# Tuning a minibinder against CheW

The target is the chemotaxis protein CheW from Bacillota.

Target sequence: MKNNDNQYVIFKLEEEFYGININYVQTIEKMTEITRVPKTESYIKGVINLRGEIVPVIDLRKRFNLGIKEYDKDARIIVNKIEDVLIGFIVDSASEVKDINQEDIDYNIVDDSFSEGFIKGIGKIEDRVIILIDVYKILNMND

Starting binder sequence: REYTPEEKARLDRIAQQRIIDMPFYLAENRISEDFRRRILEALERLRRGELSDEELRRFLEDNGFDVPYFSSRNLRMAIRVLAIFAYLLERR

Nothing here is measured in an experiment; all structures and binding effects are computational predictions.

## Helix 1 and its partners on helices 2 and 4

Round 1 changes binder glutamine 16 to phenylalanine, which is predicted to strongly disfavor binding. On helix 1, Gln16 hydrogen bonds to target Asn49. The ring rests against target Ile54 but cannot make that bond, which suggests that a polar partner is worth more here than extra hydrophobic surface. The starting design remains the current lead.

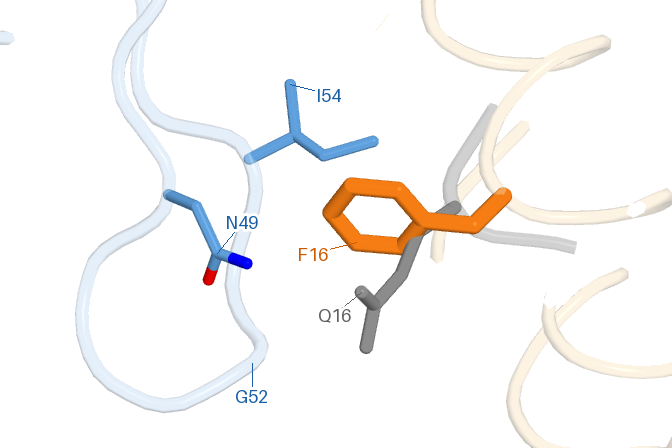
Glutamine 16 to phenylalanine, with the old side chain gray, the new one orange, and target Asn49, Gly52 and Ile54 blue. These views use one predicted model apiece and draw its polar contacts as dashes; the description keeps to bonds found in a majority of the models.

In round 2, with glutamate 28 changed to aspartate, predicted binding is essentially unaffected. The shorter acid on helix 1 loses its packing against target Lys39 but keeps the salt bridge, so the extra reach looks dispensable. The change is not kept.

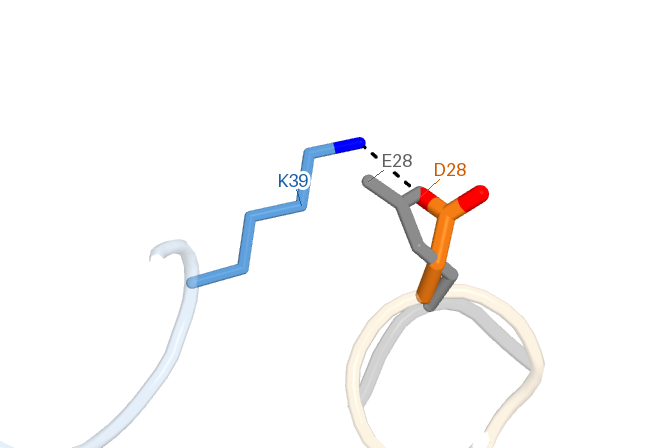
Glutamate 28 to aspartate, beside target Lys39.

Round 3 combines methionine 77 to glutamine, leucine 89 to methionine and arginine 91 to serine, all on helix 4, and predicted affinity comes out about even with the current lead. Gln77 stays against target Ile54 and trades packing on target Glu53 for a hydrogen bond to the Gly52 backbone. Met89 only grazes target Thr40, where leucine packs, and Ser91 gives up a salt bridge to target Asp143. Gains and losses may cancel, and none of the changes is adopted.

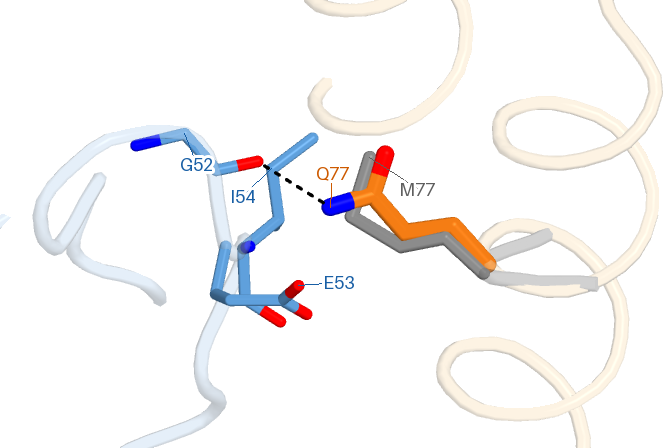
Methionine 77 to glutamine, with target Gly52, Glu53 and Ile54.

In round 4, changing leucine 43 to glutamine on binder helix 2 is expected to lower affinity sharply. Like leucine, the glutamine lies against target Val85, and it adds a hydrogen bond to the backbone of target Glu83. These contacts do not explain the drop. The current lead stands.

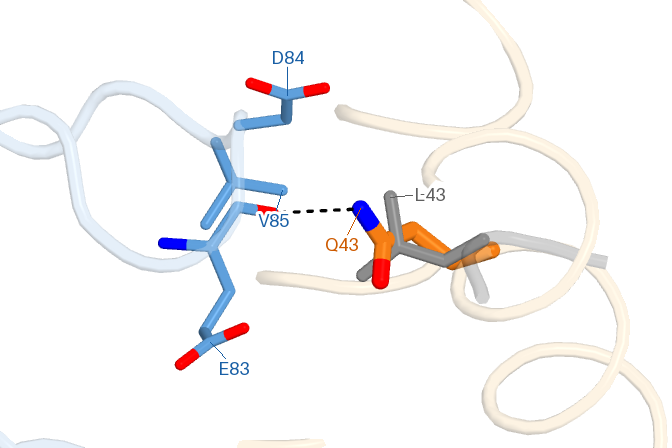
Leucine 43 to glutamine, next to target Glu83, Asp84 and Val85.

Round 5 changes phenylalanine 24 to isoleucine, leucine 43 to histidine and methionine 77 to glutamine. One would expect this variant to bind much more tightly than the current lead. On helix 1, Ile24 keeps the contact with target Pro38 and also reaches Val37. His43 stays on target Val85 and adds a hydrogen bond to the Glu83 backbone. Gln77 preserves methionine's packing on target Glu53 and Ile54 while bonding to the backbone at Gly52 and Ile54.

An amide can both donate and accept hydrogen bonds, so it plausibly suits that stretch of backbone. Still, Gln77 is also part of the neutral round 3, and His43 makes the same contacts as the glutamine of round 4, so no single change can take the credit. All three go forward in the new lead.

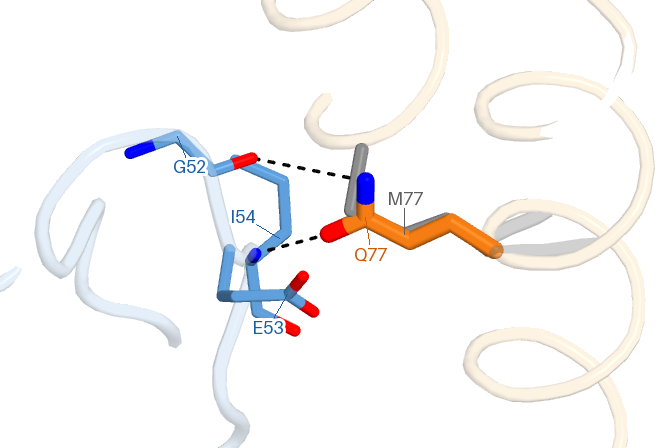
Methionine 77 to glutamine, alongside target Gly52, Glu53 and Ile54.

## The contacts at target Met141 and Val37

In round 6, the binder carrying tyrosine 87 to leucine shows a predicted loss of affinity compared with the current lead. Tyr87, late in helix 4, sits against target Met141 and uses its own backbone to hydrogen bond to target Asn140. Leucine keeps only the packing. Among other shifts, binder Gln77 loses its bond to target Ile54, and binder Ile84 comes off target Val85. Tyrosine stays.

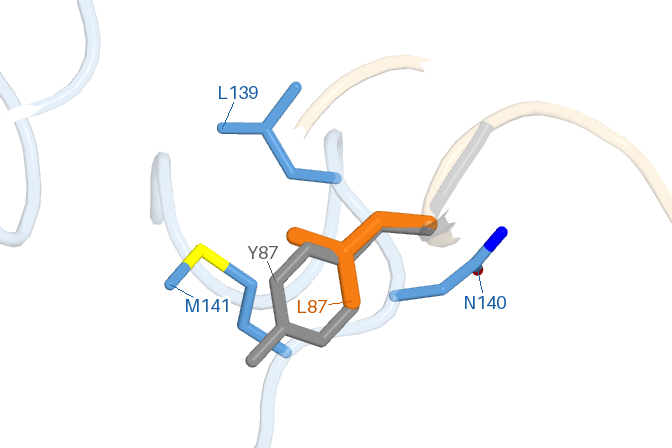
Tyrosine 87 to leucine, near target Leu139, Asn140 and Met141.

Round 7 applies tyrosine 87 to phenylalanine to the current lead, and this is also predicted to disfavor binding. The ring still meets target Met141, but the bond to target Asn140 disappears again, as does the one from binder Gln77 to target Ile54. Neither involves the tyrosine hydroxyl, so the cause may be a small shift in how the helix sits. The change is dropped.

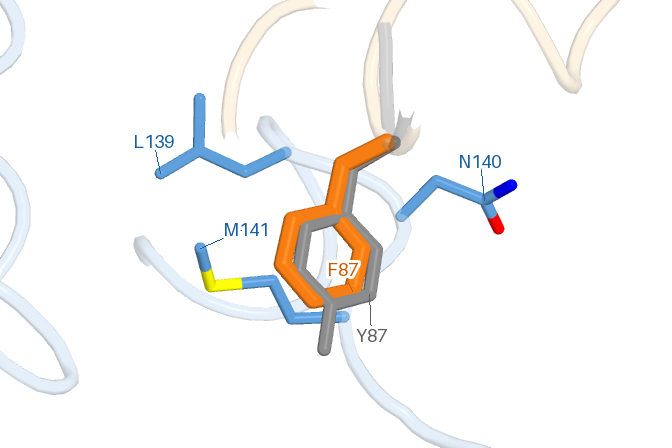
Tyrosine 87 to phenylalanine, near target Leu139, Asn140 and Met141.

With proline 23 changed to valine in round 8, modelled binding is better. Both residues contact target Val37. Elsewhere the picture is mixed: binder Glu28 and Arg91 gain packing on target Pro38 and Asn140, while binder Ile19, Ile24 and Ile84 lose some of theirs. Proline lacks the backbone NH that a helix uses for hydrogen bonding, so valine may make helix 1 more regular while staying compact. This variant becomes the current lead.

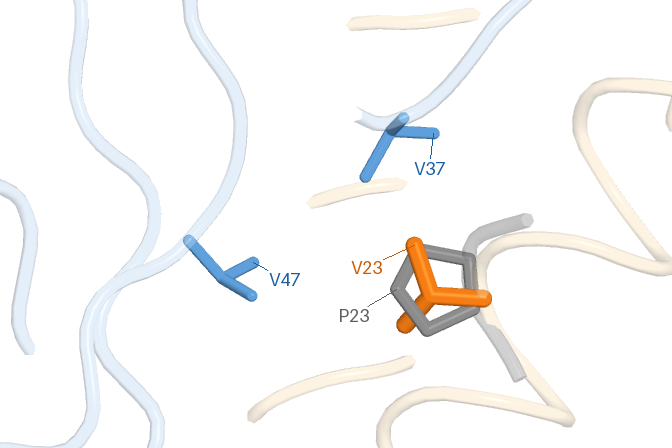
Proline 23 to valine, with target Val37 and Val47.

Round 9 tries tyrosine 87 to leucine in this new background, and computed affinity comes out about even. Either side chain rests on target Met141. In the current lead, Tyr87 already lacks the bond to target Asn140, which may be why the same change costs less than in round 6. Tyrosine is retained.

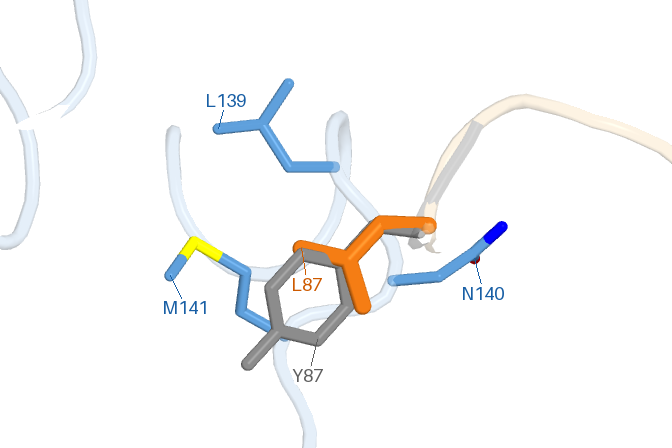
Tyrosine 87 to leucine, beside target Leu139, Asn140 and Met141.

## The rim and the far end of helix 4

In round 10, changing leucine 40 to lysine on binder helix 2 is expected to leave affinity intact. Neither residue has a lasting contact with CheW, so the new charge appears to have no partner there. The current lead is unchanged.

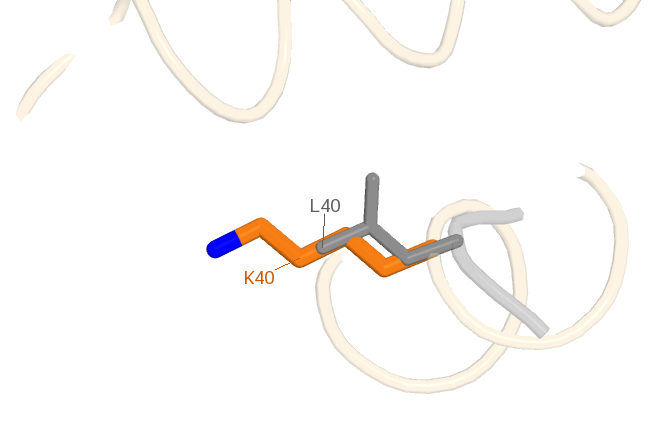
Leucine 40 to lysine, with no target residue close enough to draw.

Round 11 changes arginine 91 to asparagine, and one would expect the variant to bind about as tightly as the current lead. Arg91 leans on target Asn140, whereas the shorter asparagine finds no stable partner, so that contact seems to contribute little. Arginine stays.

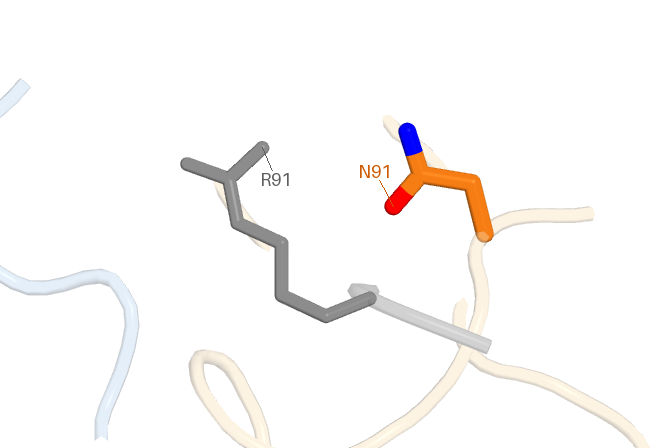
Arginine 91 to asparagine, with the old binder laid onto the new pose and no target residue near enough to draw.

In round 12, the binder carrying leucine 88 to aspartate shows a large loss of predicted affinity. Leu88 only brushes a hydrophobic patch made of target Tyr43, Ile44, Pro56, Ile58, Ile87 and Leu139. Aspartate presses against target Ile44, probably paying to shed water with no positive charge there to compensate. On helix 2, binder His43 also loses its hold on target Glu83 and Val85. The change is discarded.

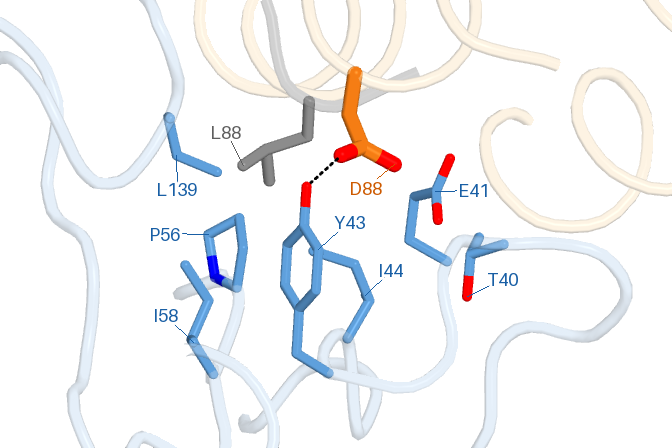
Leucine 88 to aspartate, among target residues including Tyr43, Ile44, Pro56, Ile58 and Leu139.

Round 13 brings together arginine 80 to methionine, arginine 91 to asparagine and arginine 92 to leucine, a set predicted to disfavor binding. On helix 4, Met80 still lies against target Asp84 and Val85 but cannot form arginine's salt bridge to Asp84. At the binder's tail, Leu92 loses both a hydrogen bond to the target Lys39 backbone and packing on Glu41. Asn91 again lets go of target Asn140, but it is neutral alone, so suspicion falls on position 80, position 92 or both. None is carried forward.

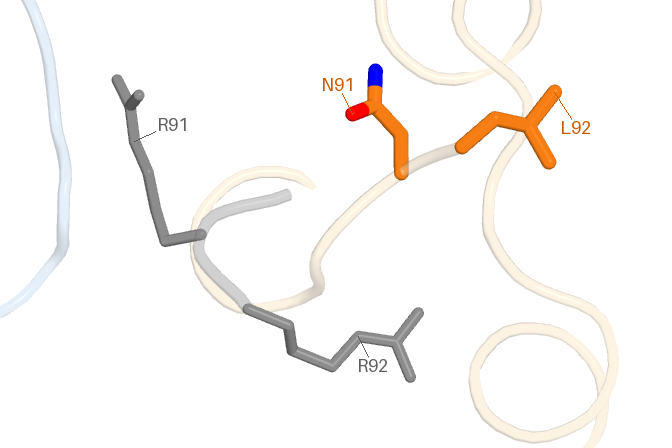
Arginine 91 to asparagine and arginine 92 to leucine, with the old binder laid onto the new pose and no target residue in drawing range.

## The hydrophobic face and its edges

With valine 23 changed to tyrosine in round 14, predicted binding is far worse. Valine touches target Val37, while the ring extends to target Gly46, Val47 and Pro56 as well. However, binder Ile24 leaves target Pro38, and binder Gln77 loses its bond to target Ile54. The likely reading is that the bulk pushes the binder out of its seat. Valine stays.

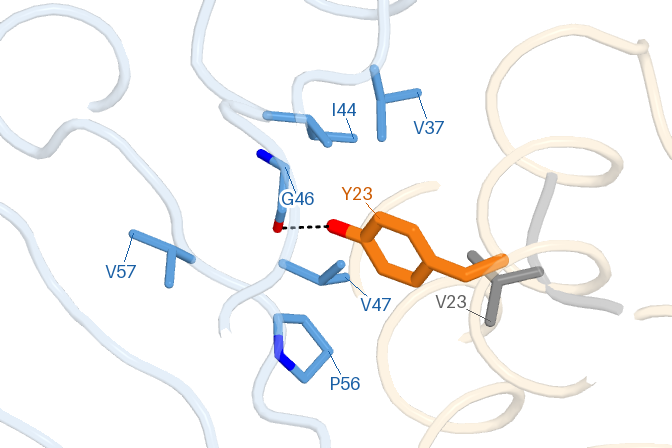
Valine 23 to tyrosine, with target residues including Val37, Gly46, Val47 and Pro56.

Round 15 changes arginine 91 to glutamine, and modelled affinity comes out roughly level with the current lead. Glutamine drops the contact with target Asn140 and makes no steady replacement, another sign that this position is tolerant. The change is not taken up.

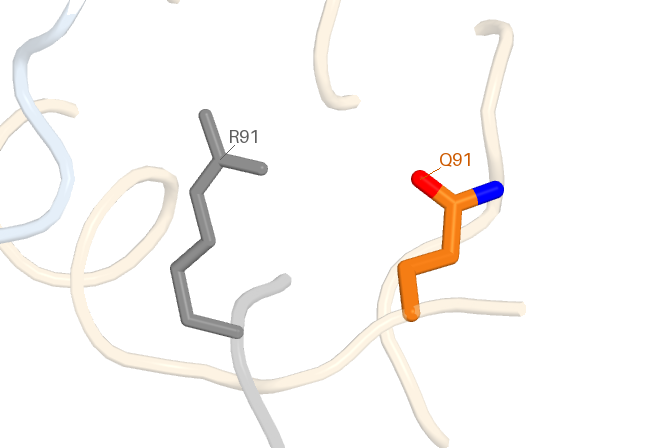
Arginine 91 to glutamine, with the old binder laid onto the new pose and no target residue close enough to show.

In round 16, changing alanine 27 to tyrosine, isoleucine 84 to tyrosine and leucine 88 to methionine is expected to lower affinity greatly. On helix 1, Ala27 skims the target loop from Val37 to Thr40, whereas Tyr27 lies on target Thr40 and hydrogen bonds to Glu41. On helix 4, Tyr84 keeps target Pro56 and Val85 and adds Ile87 and Leu139, while Met88 settles more firmly than leucine on target Tyr43 and Leu139. Binder Arg80 slips off target Val85. Crowding is plausible, but the contacts do not explain the loss or single out a culprit. The current lead stands.

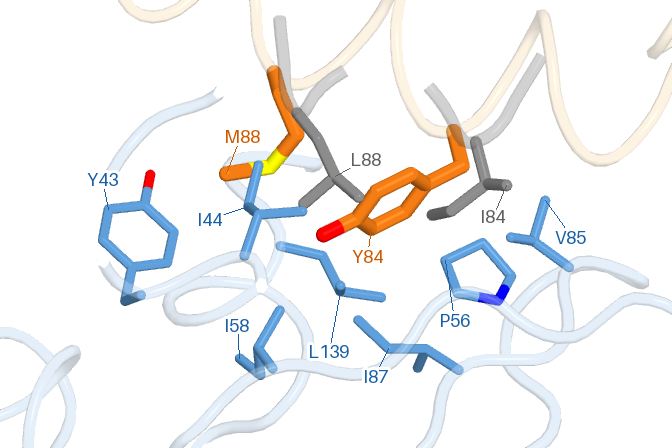
Isoleucine 84 to tyrosine and leucine 88 to methionine, with target residues including Tyr43, Pro56, Val85, Ile87 and Leu139.

Round 17 changes glutamine 77 to lysine, and one would expect weaker binding than with the current lead. Lysine keeps the hydrogen bond to the target Gly52 backbone but loses the one to Ile54, along with packing on Glu53 and Ile54. It forms no salt bridge to target Glu53, and binder Arg73 loses its own. A side chain that can only donate hydrogen bonds seems a poor substitute for the amide, and glutamine stays.

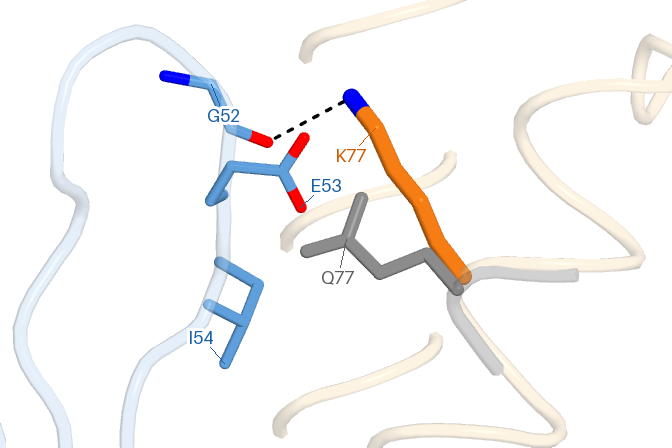
Glutamine 77 to lysine, beside target Gly52, Glu53 and Ile54.

## The interface as a whole

The best design is the one from round 8, predicted to bind far better than the start. It carries proline 23 to valine, phenylalanine 24 to isoleucine, leucine 43 to histidine and methionine 77 to glutamine.

Final binder sequence: REYTPEEKARLDRIAQQRIIDMVIYLAENRISEDFRRRILEAHERLRRGELSDEELRRFLEDNGFDVPYFSSRNLRQAIRVLAIFAYLLERR

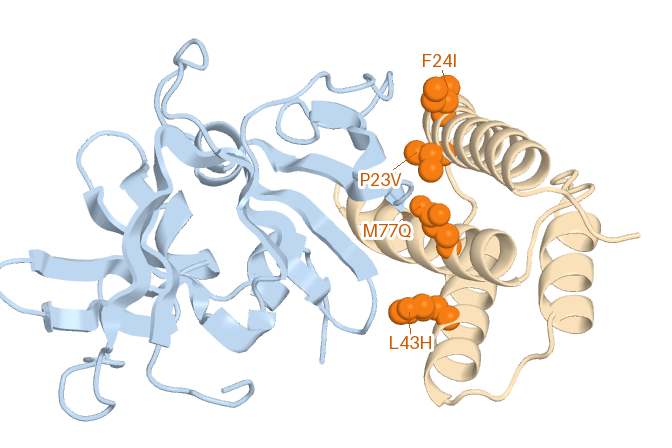
The final complex, with the target pale blue, the binder pale orange and the side chains that differ from the start as orange spheres.

The predictions favor a hydrophobic center in which binder Ile20, Val81, Ile84 and Phe85 cover target Val47, Ile54, Pro56 and Val85, though none of these positions is changed alone. Next to it, compact binder Val23 and Ile24 meet target Val37 and Pro38.

Around that center they favor polar side chains with specific partners: binder Gln16 for target Asn49, Gln77 for the target backbone at Gly52 and Ile54, and His43 for the backbone of target Glu83. The support for Ile24 and His43 comes only from a combined change. Binder Arg73 and Arg80 pair with target Glu53 and Asp84, and binder Arg92 reaches the target Lys39 backbone. Tyrosine is the safest residue tried at binder position 87, while positions 28, 40 and 91 tolerate the changes tested.

The predictions argue against phenylalanine at binder position 16, tyrosine at 23, glutamine at 43, lysine at 77 and aspartate at 88. They also disfavor removing the arginines at 80 and 92 together, or combining tyrosines at 27 and 84 with methionine at 88. Overall they favor moderate hydrophobic side chains that leave the surrounding hydrogen bonds in place over larger ones that simply touch more of CheW.